# Side-chain swaps in a minibinder for an MqsR family toxin

The target is a type II toxin-antitoxin system MqsR family toxin from Clostridia.

Target sequence: MAQIEEIKKFLNDAKELMKAGTFDFVPRKKNMDSIKEAGLTIKHVKEIIMDLTYKNYYRGPSVDVGSNRQGSIWEFGYDIEGTDFYIKLKIEQRGEKECLVCLSFHIAEYPLIYPYK

Starting binder sequence: LPASERFAQTRAYRRFVRIFRRIVFQFFGIDLTEAQGRVLLPAFMSLERAYAIYEEAGGDDDGDDDDVLTPAERRFLIAMNFILNQYKAAVEAA

The two are predicted to dock like this:
């Protein structure tokens, strides 16, 4: 479980990358279906990520078990009118630059626990 | 007056109503007047909930530029898109 200052550092770094235009929303079916079913666009997803605070923290940092082993996974939740959305973020190295990657954005499949809310 | 009813009389709430009217037009093609928007908005989001969104965003309002959304307005827009989309989906499934 990360400390509040570690969560704040990650979120600050993530938001700066997104402001710099280095953001990738992984276009897999579950992510795309989720935003469509919620009436949201990728612009709205960016706004939601910019609105995250340490109070939205669920879990991490965790090892990325995918083929790309760079960067740590950070998990958050965000409530939209009583529906909790699960958000999985990672900062990864892309050449000489870092990129914020949204690996998951969908309605939470299990209740999320927010240690600092 | 309760705080939420005082909020309903503010410029900040009038801007929420304007956003709601735009979303209704986007989803349904209906061009509501301001008066119609004020009547209909509470059917989708209570006045108390709208006020809570405003307060949670810091409650500072000063949206002098009509083309730039405040933090409260961005949260309201996201919430209202979600609500009206769910309503549209439910109606189409019936």
């Amino acid at each position: 479980m990360a400390q509040i200052e570690e969560i704040k550092k990650f979120l600050n770094d993530a938001k700066e990358l997104m402001k710099a235009g280095t953001f990738d929303f992984v276009p897999r079916k579950k992510n795309m279906d989720s935003i469509k079913e919620a009436g949201l666009t990728i612009k709205h997803v960016k706004e939601i990520i910019m609105d995250l605070t340490y109070k939205n923290y669920y879990r991490g940092p965790s090892v990325d078990v995918g083929s790309n082993r760079q960067g740590s996974i950070w998990e958050f939740g965000y409530d939209i009118e009583g529906t909790d959305f699960y958000i999985k973020l990672k900062i990864e190295q892309r050449g000489e630059k870092e990129c914020l990657v949204c690996l998951s954005f969908h309605i939470a499949e299990y209740p999320l626990i927010y240690p600092y809310k | 007056l309760p705080a939420s009813e005082r909020f309903a009389q503010t410029r900040a709430y009038r801007r929420f109503v304007r956003i709601f009217r735009r979303i209704v037009f986007q989803f349904f093609g209906i061009d509501l007047t301001e008066a119609q928007g004020r009547v209909l908005l509470p059917a989708f989001m209570s006045l108390e909930r709208a006020y809570a969104i405003y307060e949670e965003a810091g409650g500072d309002d000063d949206g002098d530029d009509d083309d730039v959304l405040t933090p409260a307005e961005r949260r309201f827009l996201i919430a209202m898109n979600f609500i009206l989309n769910q309503y549209k989906a439910a109606v189409e499934a019936a």

All structures and binding outcomes here are computed predictions, not measurements.

## Step 1: Q86E

Q: Binder Q86, in helix 5, hydrogen-bonds to the backbone of target E37. What does Q86E do?

A: It is predicted to weaken binding, so the starting design remains the current lead. The variant has no reliable modelled position on the target. The added negative charge may be repelled by E37.

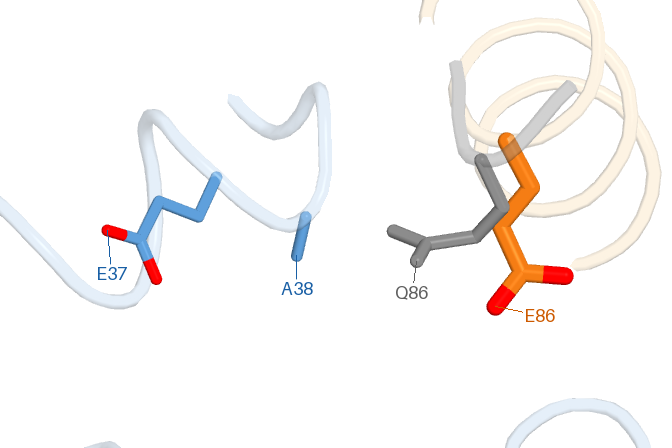
Q86E near target E37 and A38, with the old side chain gray, the new one orange and target residues blue. Throughout, dashed lines are the polar contacts of just the one model drawn; only those that persist from model to model count as bonds in the text.

## Step 2: R49Y and R75H

Q: Binder R49 (helix 4) and R75 (helix 5) form salt bridges with target E81 and D51, respectively. What happens with R49Y plus R75H?

A: The pair is predicted to weaken binding greatly and is dropped. The binder's placement becomes uncertain. Losing positive charge opposite these acids is a likely cause, though neither swap can be singled out.

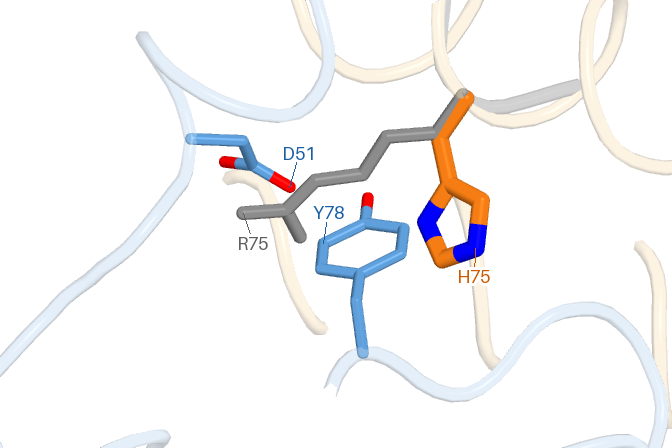
R75H laid onto the earlier design's pose, with target D51 and Y78.

## Step 3: N85E

Q: In helix 5, binder N85 hydrogen-bonds to the backbone of target E37 and rests against A38 and G39. How does N85E fare?

A: Much weaker binding is predicted, and N85 stays. No dependable complex emerges. Glutamate cannot donate a hydrogen bond as asparagine can, and its charge probably sits poorly near E37.

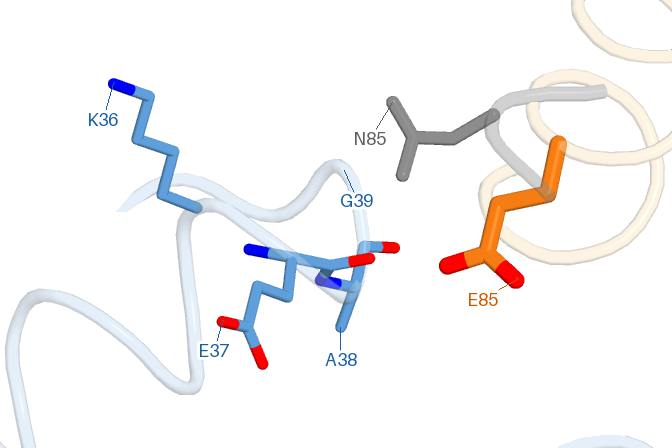
N85E laid onto the earlier design's pose, with target K36, E37, A38 and G39.

## Step 4: I83H and N85R

Q: Binder I83, in helix 5, touches target E81, while binder N85 meets target E37 to G39. What comes of I83H with N85R?

A: Together they are predicted to weaken binding sharply, and neither is kept. The new contacts are uncertain. Arginine may be too bulky for asparagine's niche, but this step does not separate the swaps.

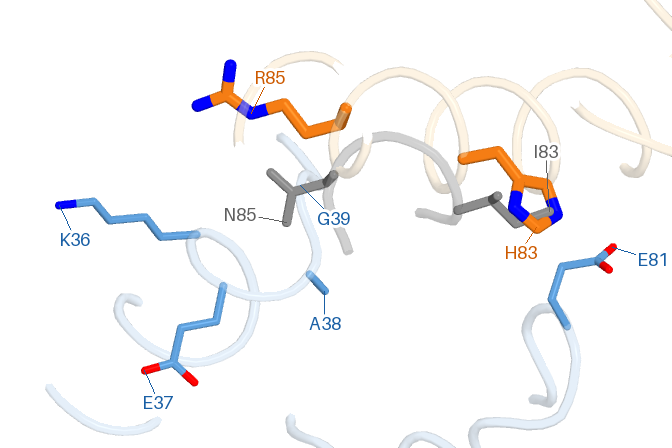
N85R and I83H with target K36 to G39 and E81.

## Step 5: R49N

Q: Binder R49 pairs with target E81. What is the effect of R49N?

A: The swap is predicted to weaken binding greatly and is discarded. The model cannot place this variant with confidence. Short, neutral asparagine presumably cannot replace the salt bridge.

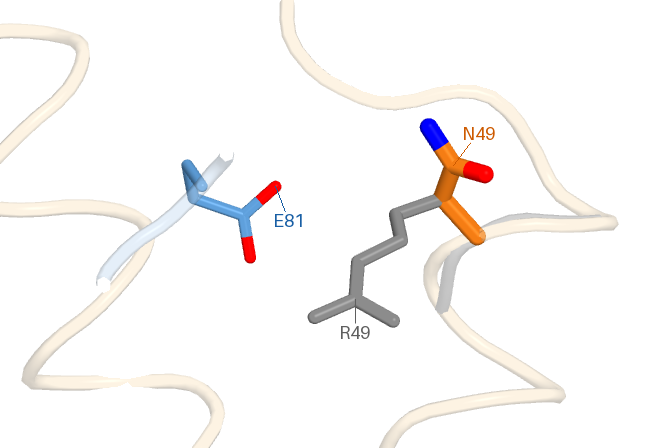
R49N laid onto the earlier design's pose, with target E81.

## Step 6: L77Q and F82T

Q: In helix 5, binder L77 leans on target H44, and binder F82 nestles among target A38, I80, E81, T83 and F85. What do L77Q and F82T do together?

A: A large loss of binding is predicted, leaving the current lead unchanged. No trustworthy arrangement results. Threonine probably leaves much of the ring's space empty, although L77Q may contribute.

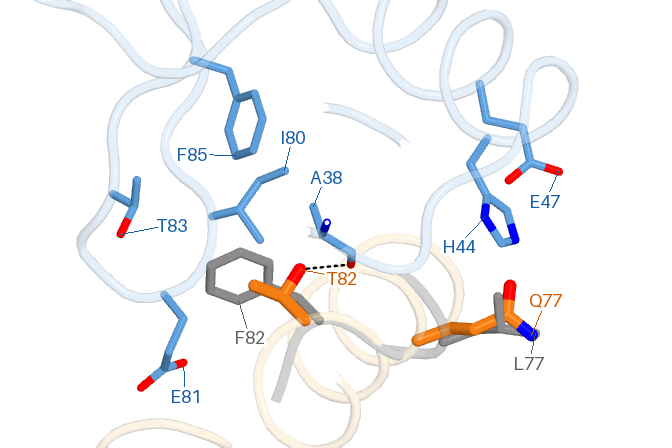
F82T and L77Q with target A38, H44, E47, I80, E81, T83 and F85.

## Step 7: F82E

Q: Binder F82 occupies the pocket around target A38, I80 and F85. What about F82E?

A: This is predicted to weaken binding severely, so F82 stays. The binding geometry is unresolved. Burying a charge among nonpolar residues, beside target E81, is likely costly.

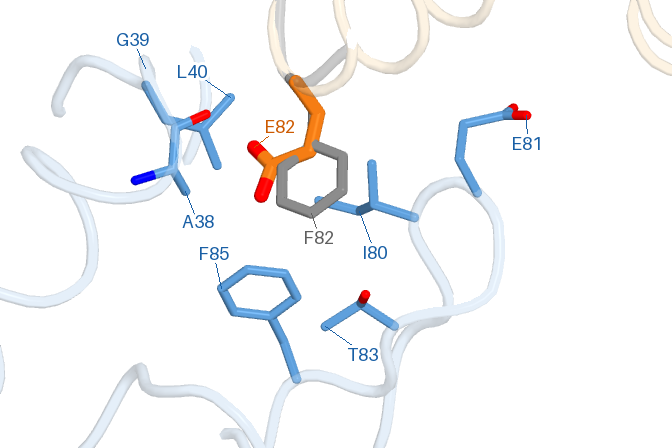
F82E laid onto the earlier design's pose, with target residues including A38, I80, E81 and F85.

## Step 8: A43R and A79R

Q: Binder A43, in helix 3, has no lasting target contact, while binder A79, in helix 5, touches target E81. What follows from A43R plus A79R?

A: The pair is predicted to strengthen binding, and both enter the current lead. Binder R79 forms a salt bridge with target E81, lies against E81 and Y78, and hydrogen-bonds to Y78 and the D79 backbone. Binder R43 makes no consistent contact, so R79 looks the likelier contributor, though neither is tested alone.

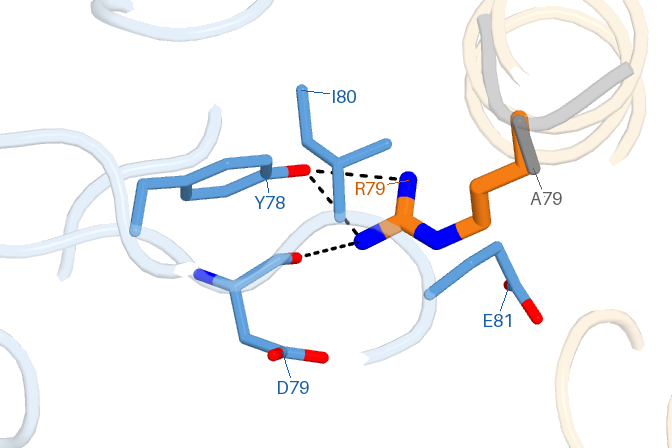
A79R with target Y78, D79, I80 and E81.

## Step 9: I83H

Q: Binder I83 rests on target E81. How does I83H fare alone?

A: It is predicted to leave binding about the same and is not adopted. Histidine keeps the E81 contact and adds a hydrogen bond. Binder R74, I78 and N81 gain contacts, but binder F82 loses target A38 and F85, so gains and losses may cancel.

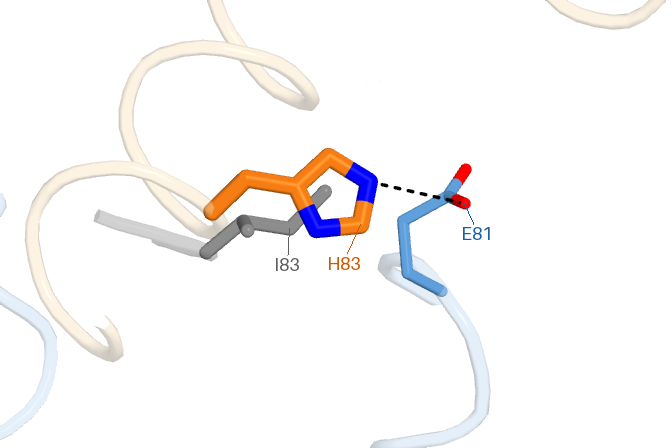
I83H with target E81.

## Step 10: R75H

Q: Binder R75 makes a salt bridge with target D51. What does R75H do by itself?

A: Binding is predicted to weaken, and R75 is retained. Histidine only grazes D51, and binder R79 loses its hydrogen bond to the target D79 backbone. A shorter, mostly neutral side chain seems a poor partner for this acid.

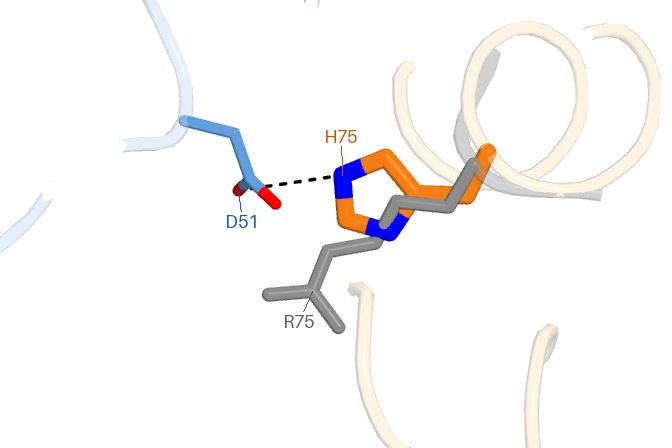
R75H with target D51.

## Step 11: F82I

Q: The ring of binder F82 contacts target A38, I80, E81, T83 and F85. What happens with F82I?

A: The swap is predicted to weaken binding greatly and is set aside. The binder finds no convincing position. Hydrophobicity alone appears insufficient, as smaller, branched isoleucine probably cannot fill the space of a flat ring.

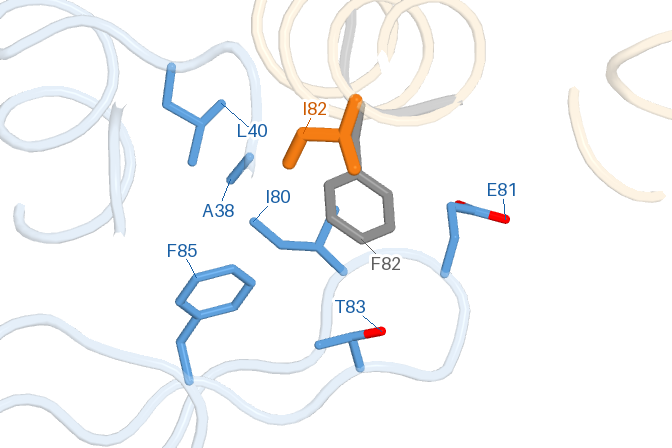
F82I laid onto the earlier design's pose, with target A38, L40, I80, E81, T83 and F85.

## Step 12: A89K

Q: Binder A89, late in helix 5, has no regular target contact. What does A89K do?

A: It is predicted to strengthen binding and joins the current lead. Lysine lies along target E37, forming a salt bridge and a hydrogen bond to its backbone. Its length and charge likely engage an acid that alanine cannot reach.

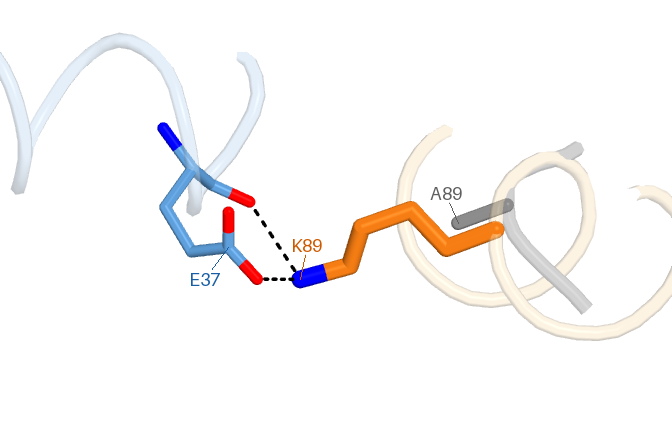
A89K with target E37.

## Step 13: I78K and K89L

Q: Binder I78, in helix 5, sits against target H44 and I48, and binder K89 engages target E37. How do I78K and K89L fare together?

A: They are predicted to weaken binding sharply, and both are dropped. The modelled complex is unreliable. Putting charge against nonpolar I48, removing the charge beside E37, or both could be responsible.

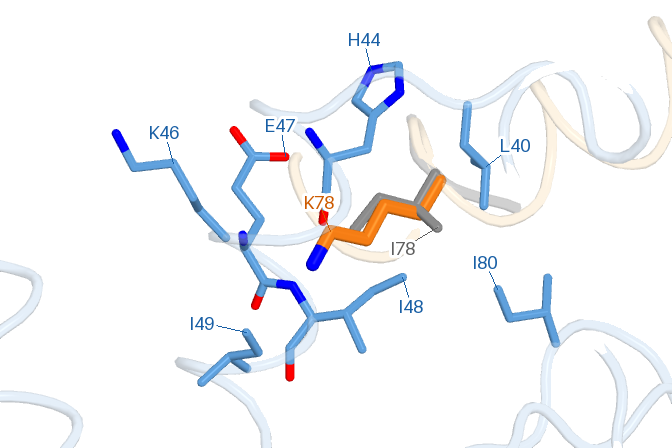
I78K laid onto the earlier design's pose, with target residues including H44, I48 and I80.

## Step 14: R75E and N85W

Q: Binder R75 pairs with target D51, and binder N85 contacts target E37 to G39. What results from R75E with N85W?

A: Far weaker binding is predicted, so the current lead stands. Binder E75 puts a negative charge near D51, while binder W85 preserves asparagine's contacts. Binder I78 shifts its contacts, and binder R79 loses target Y78. Repulsion is a plausible cause, but tryptophan's bulk may also matter.

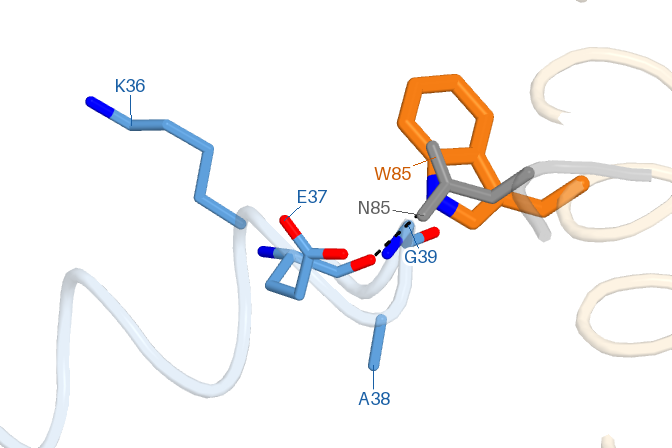
N85W with target K36, E37, A38 and G39.

## Step 15: L77D

Q: Binder L77 lies against target H44. What is the effect of L77D?

A: This swap is predicted to strengthen binding greatly and is carried into the current lead. Aspartate hydrogen-bonds to H44, binder N81 now touches H44 too, and binder I78 reaches target I80. A polar partner for the histidine and the added packing apparently outweigh the like charge of nearby target E47.

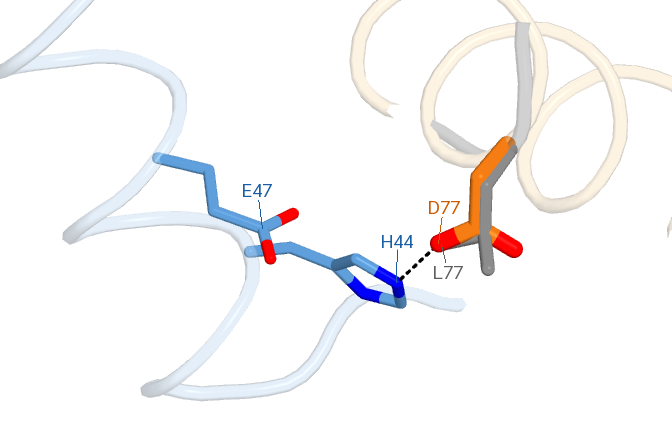
L77D with target H44 and E47.

## Step 16: R49K

Q: Binder R49 forms a salt bridge with target E81. What does R49K do?

A: It is predicted to weaken binding, so arginine stays. Lysine keeps the salt bridge, but binder R79 loses its own to E81, while binder I78 and N81 gain contacts. Arginine's longer reach and broader tip may help positions 49 and 79 share this acid.

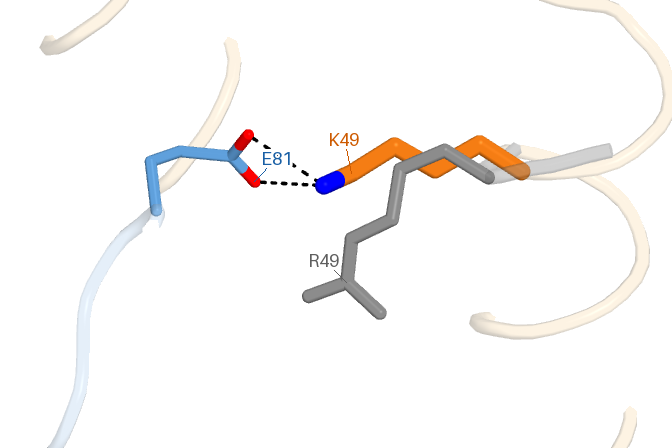
R49K with target E81.

## Step 17: F82M

Q: Binder F82 sits among target A38, I80, E81, T83 and F85. How does F82M fare?

A: Binding is predicted to weaken greatly, and the swap is rejected. Methionine keeps target A38, I80 and F85 and adds L40, but loses E81 and T83. Binder R79 and I83 also lose packing. A flexible chain probably supports this region less well than a rigid ring.

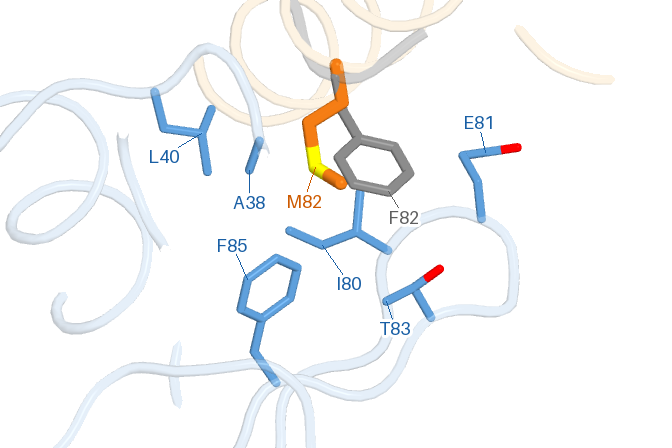
F82M with target A38, L40, I80, E81, T83 and F85.

## Step 18: I30L and Q86K

Q: In the current lead, neither binder I30, in a loop, nor binder Q86 holds a lasting target contact. What comes of I30L plus Q86K?

A: Predicted binding is essentially unchanged, and neither swap is kept. Neither new side chain engages the target consistently, which likely explains the result.

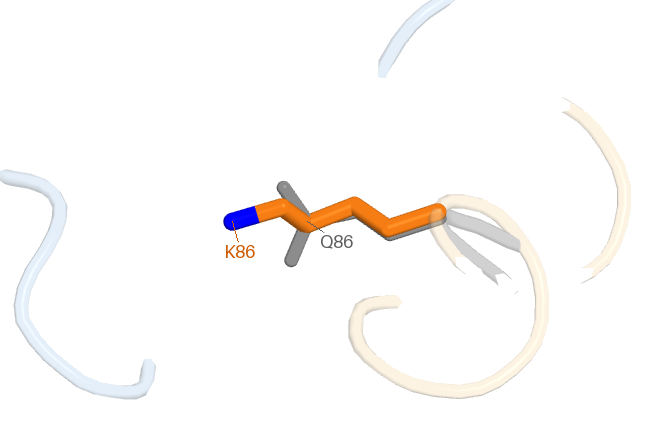
Q86K, with no target residue close enough to be drawn.

## Step 19: R75G and R79H

Q: Binder R75 pairs with target D51, and binder R79 engages target Y78, D79 and E81. What happens with R75G and R79H?

A: The pair is predicted to weaken binding severely and is discarded. Glycine loses D51. Histidine touches target I80 and E81 and hydrogen-bonds to E81, but lacks the salt bridge and the bonds to Y78 and D79. Losses at both sites probably contribute.

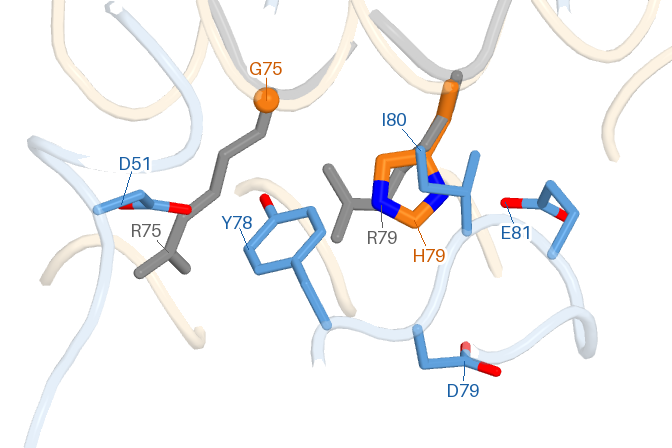
R79H and R75G with target D51, Y78, D79, I80 and E81.

## The final design

The best design comes from step 15 and carries A43R, L77D, A79R and A89K. It is predicted to bind far more strongly than the start, with a confidently modelled interface.

Final binder sequence: LPASERFAQTRAYRRFVRIFRRIVFQFFGIDLTEAQGRVLLPRFMSLERAYAIYEEAGGDDDGDDDDVLTPAERRFDIRMNFILNQYKKAVEAA

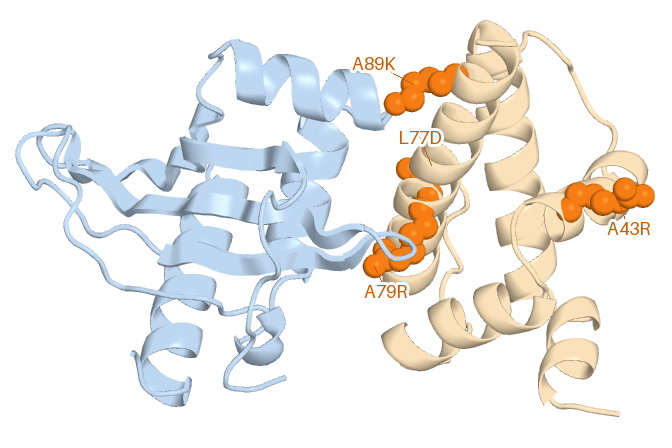
The whole final complex, with the target pale blue, the binder pale orange and side chains that differ from the start as orange spheres.

## What this target wants from a binder

The predictions favor a nonpolar center on binder helix 5. F82 fills the pocket around target A38, I80 and F85, where isoleucine, methionine and glutamate all fare far worse. Binder I78 adds packing against target H44, I48 and I80.

Around that center, they favor long, positive side chains facing the target's acids: binder R49 and R79 at E81, R75 at D51, and K89 near E37, although K89 retains only its backbone hydrogen bond in the final model. Small polar residues suit other sites, with binder D77 bonding to target H44 and binder N85 to the target E37 backbone.

The predictions argue against replacing the ring at binder position 82, shortening the arginines at 49 and 75, or placing glutamate at 85 or 86. Negative charge is not ruled out everywhere: aspartate is strongly favored over leucine at 77, where it has a hydrogen-bond partner.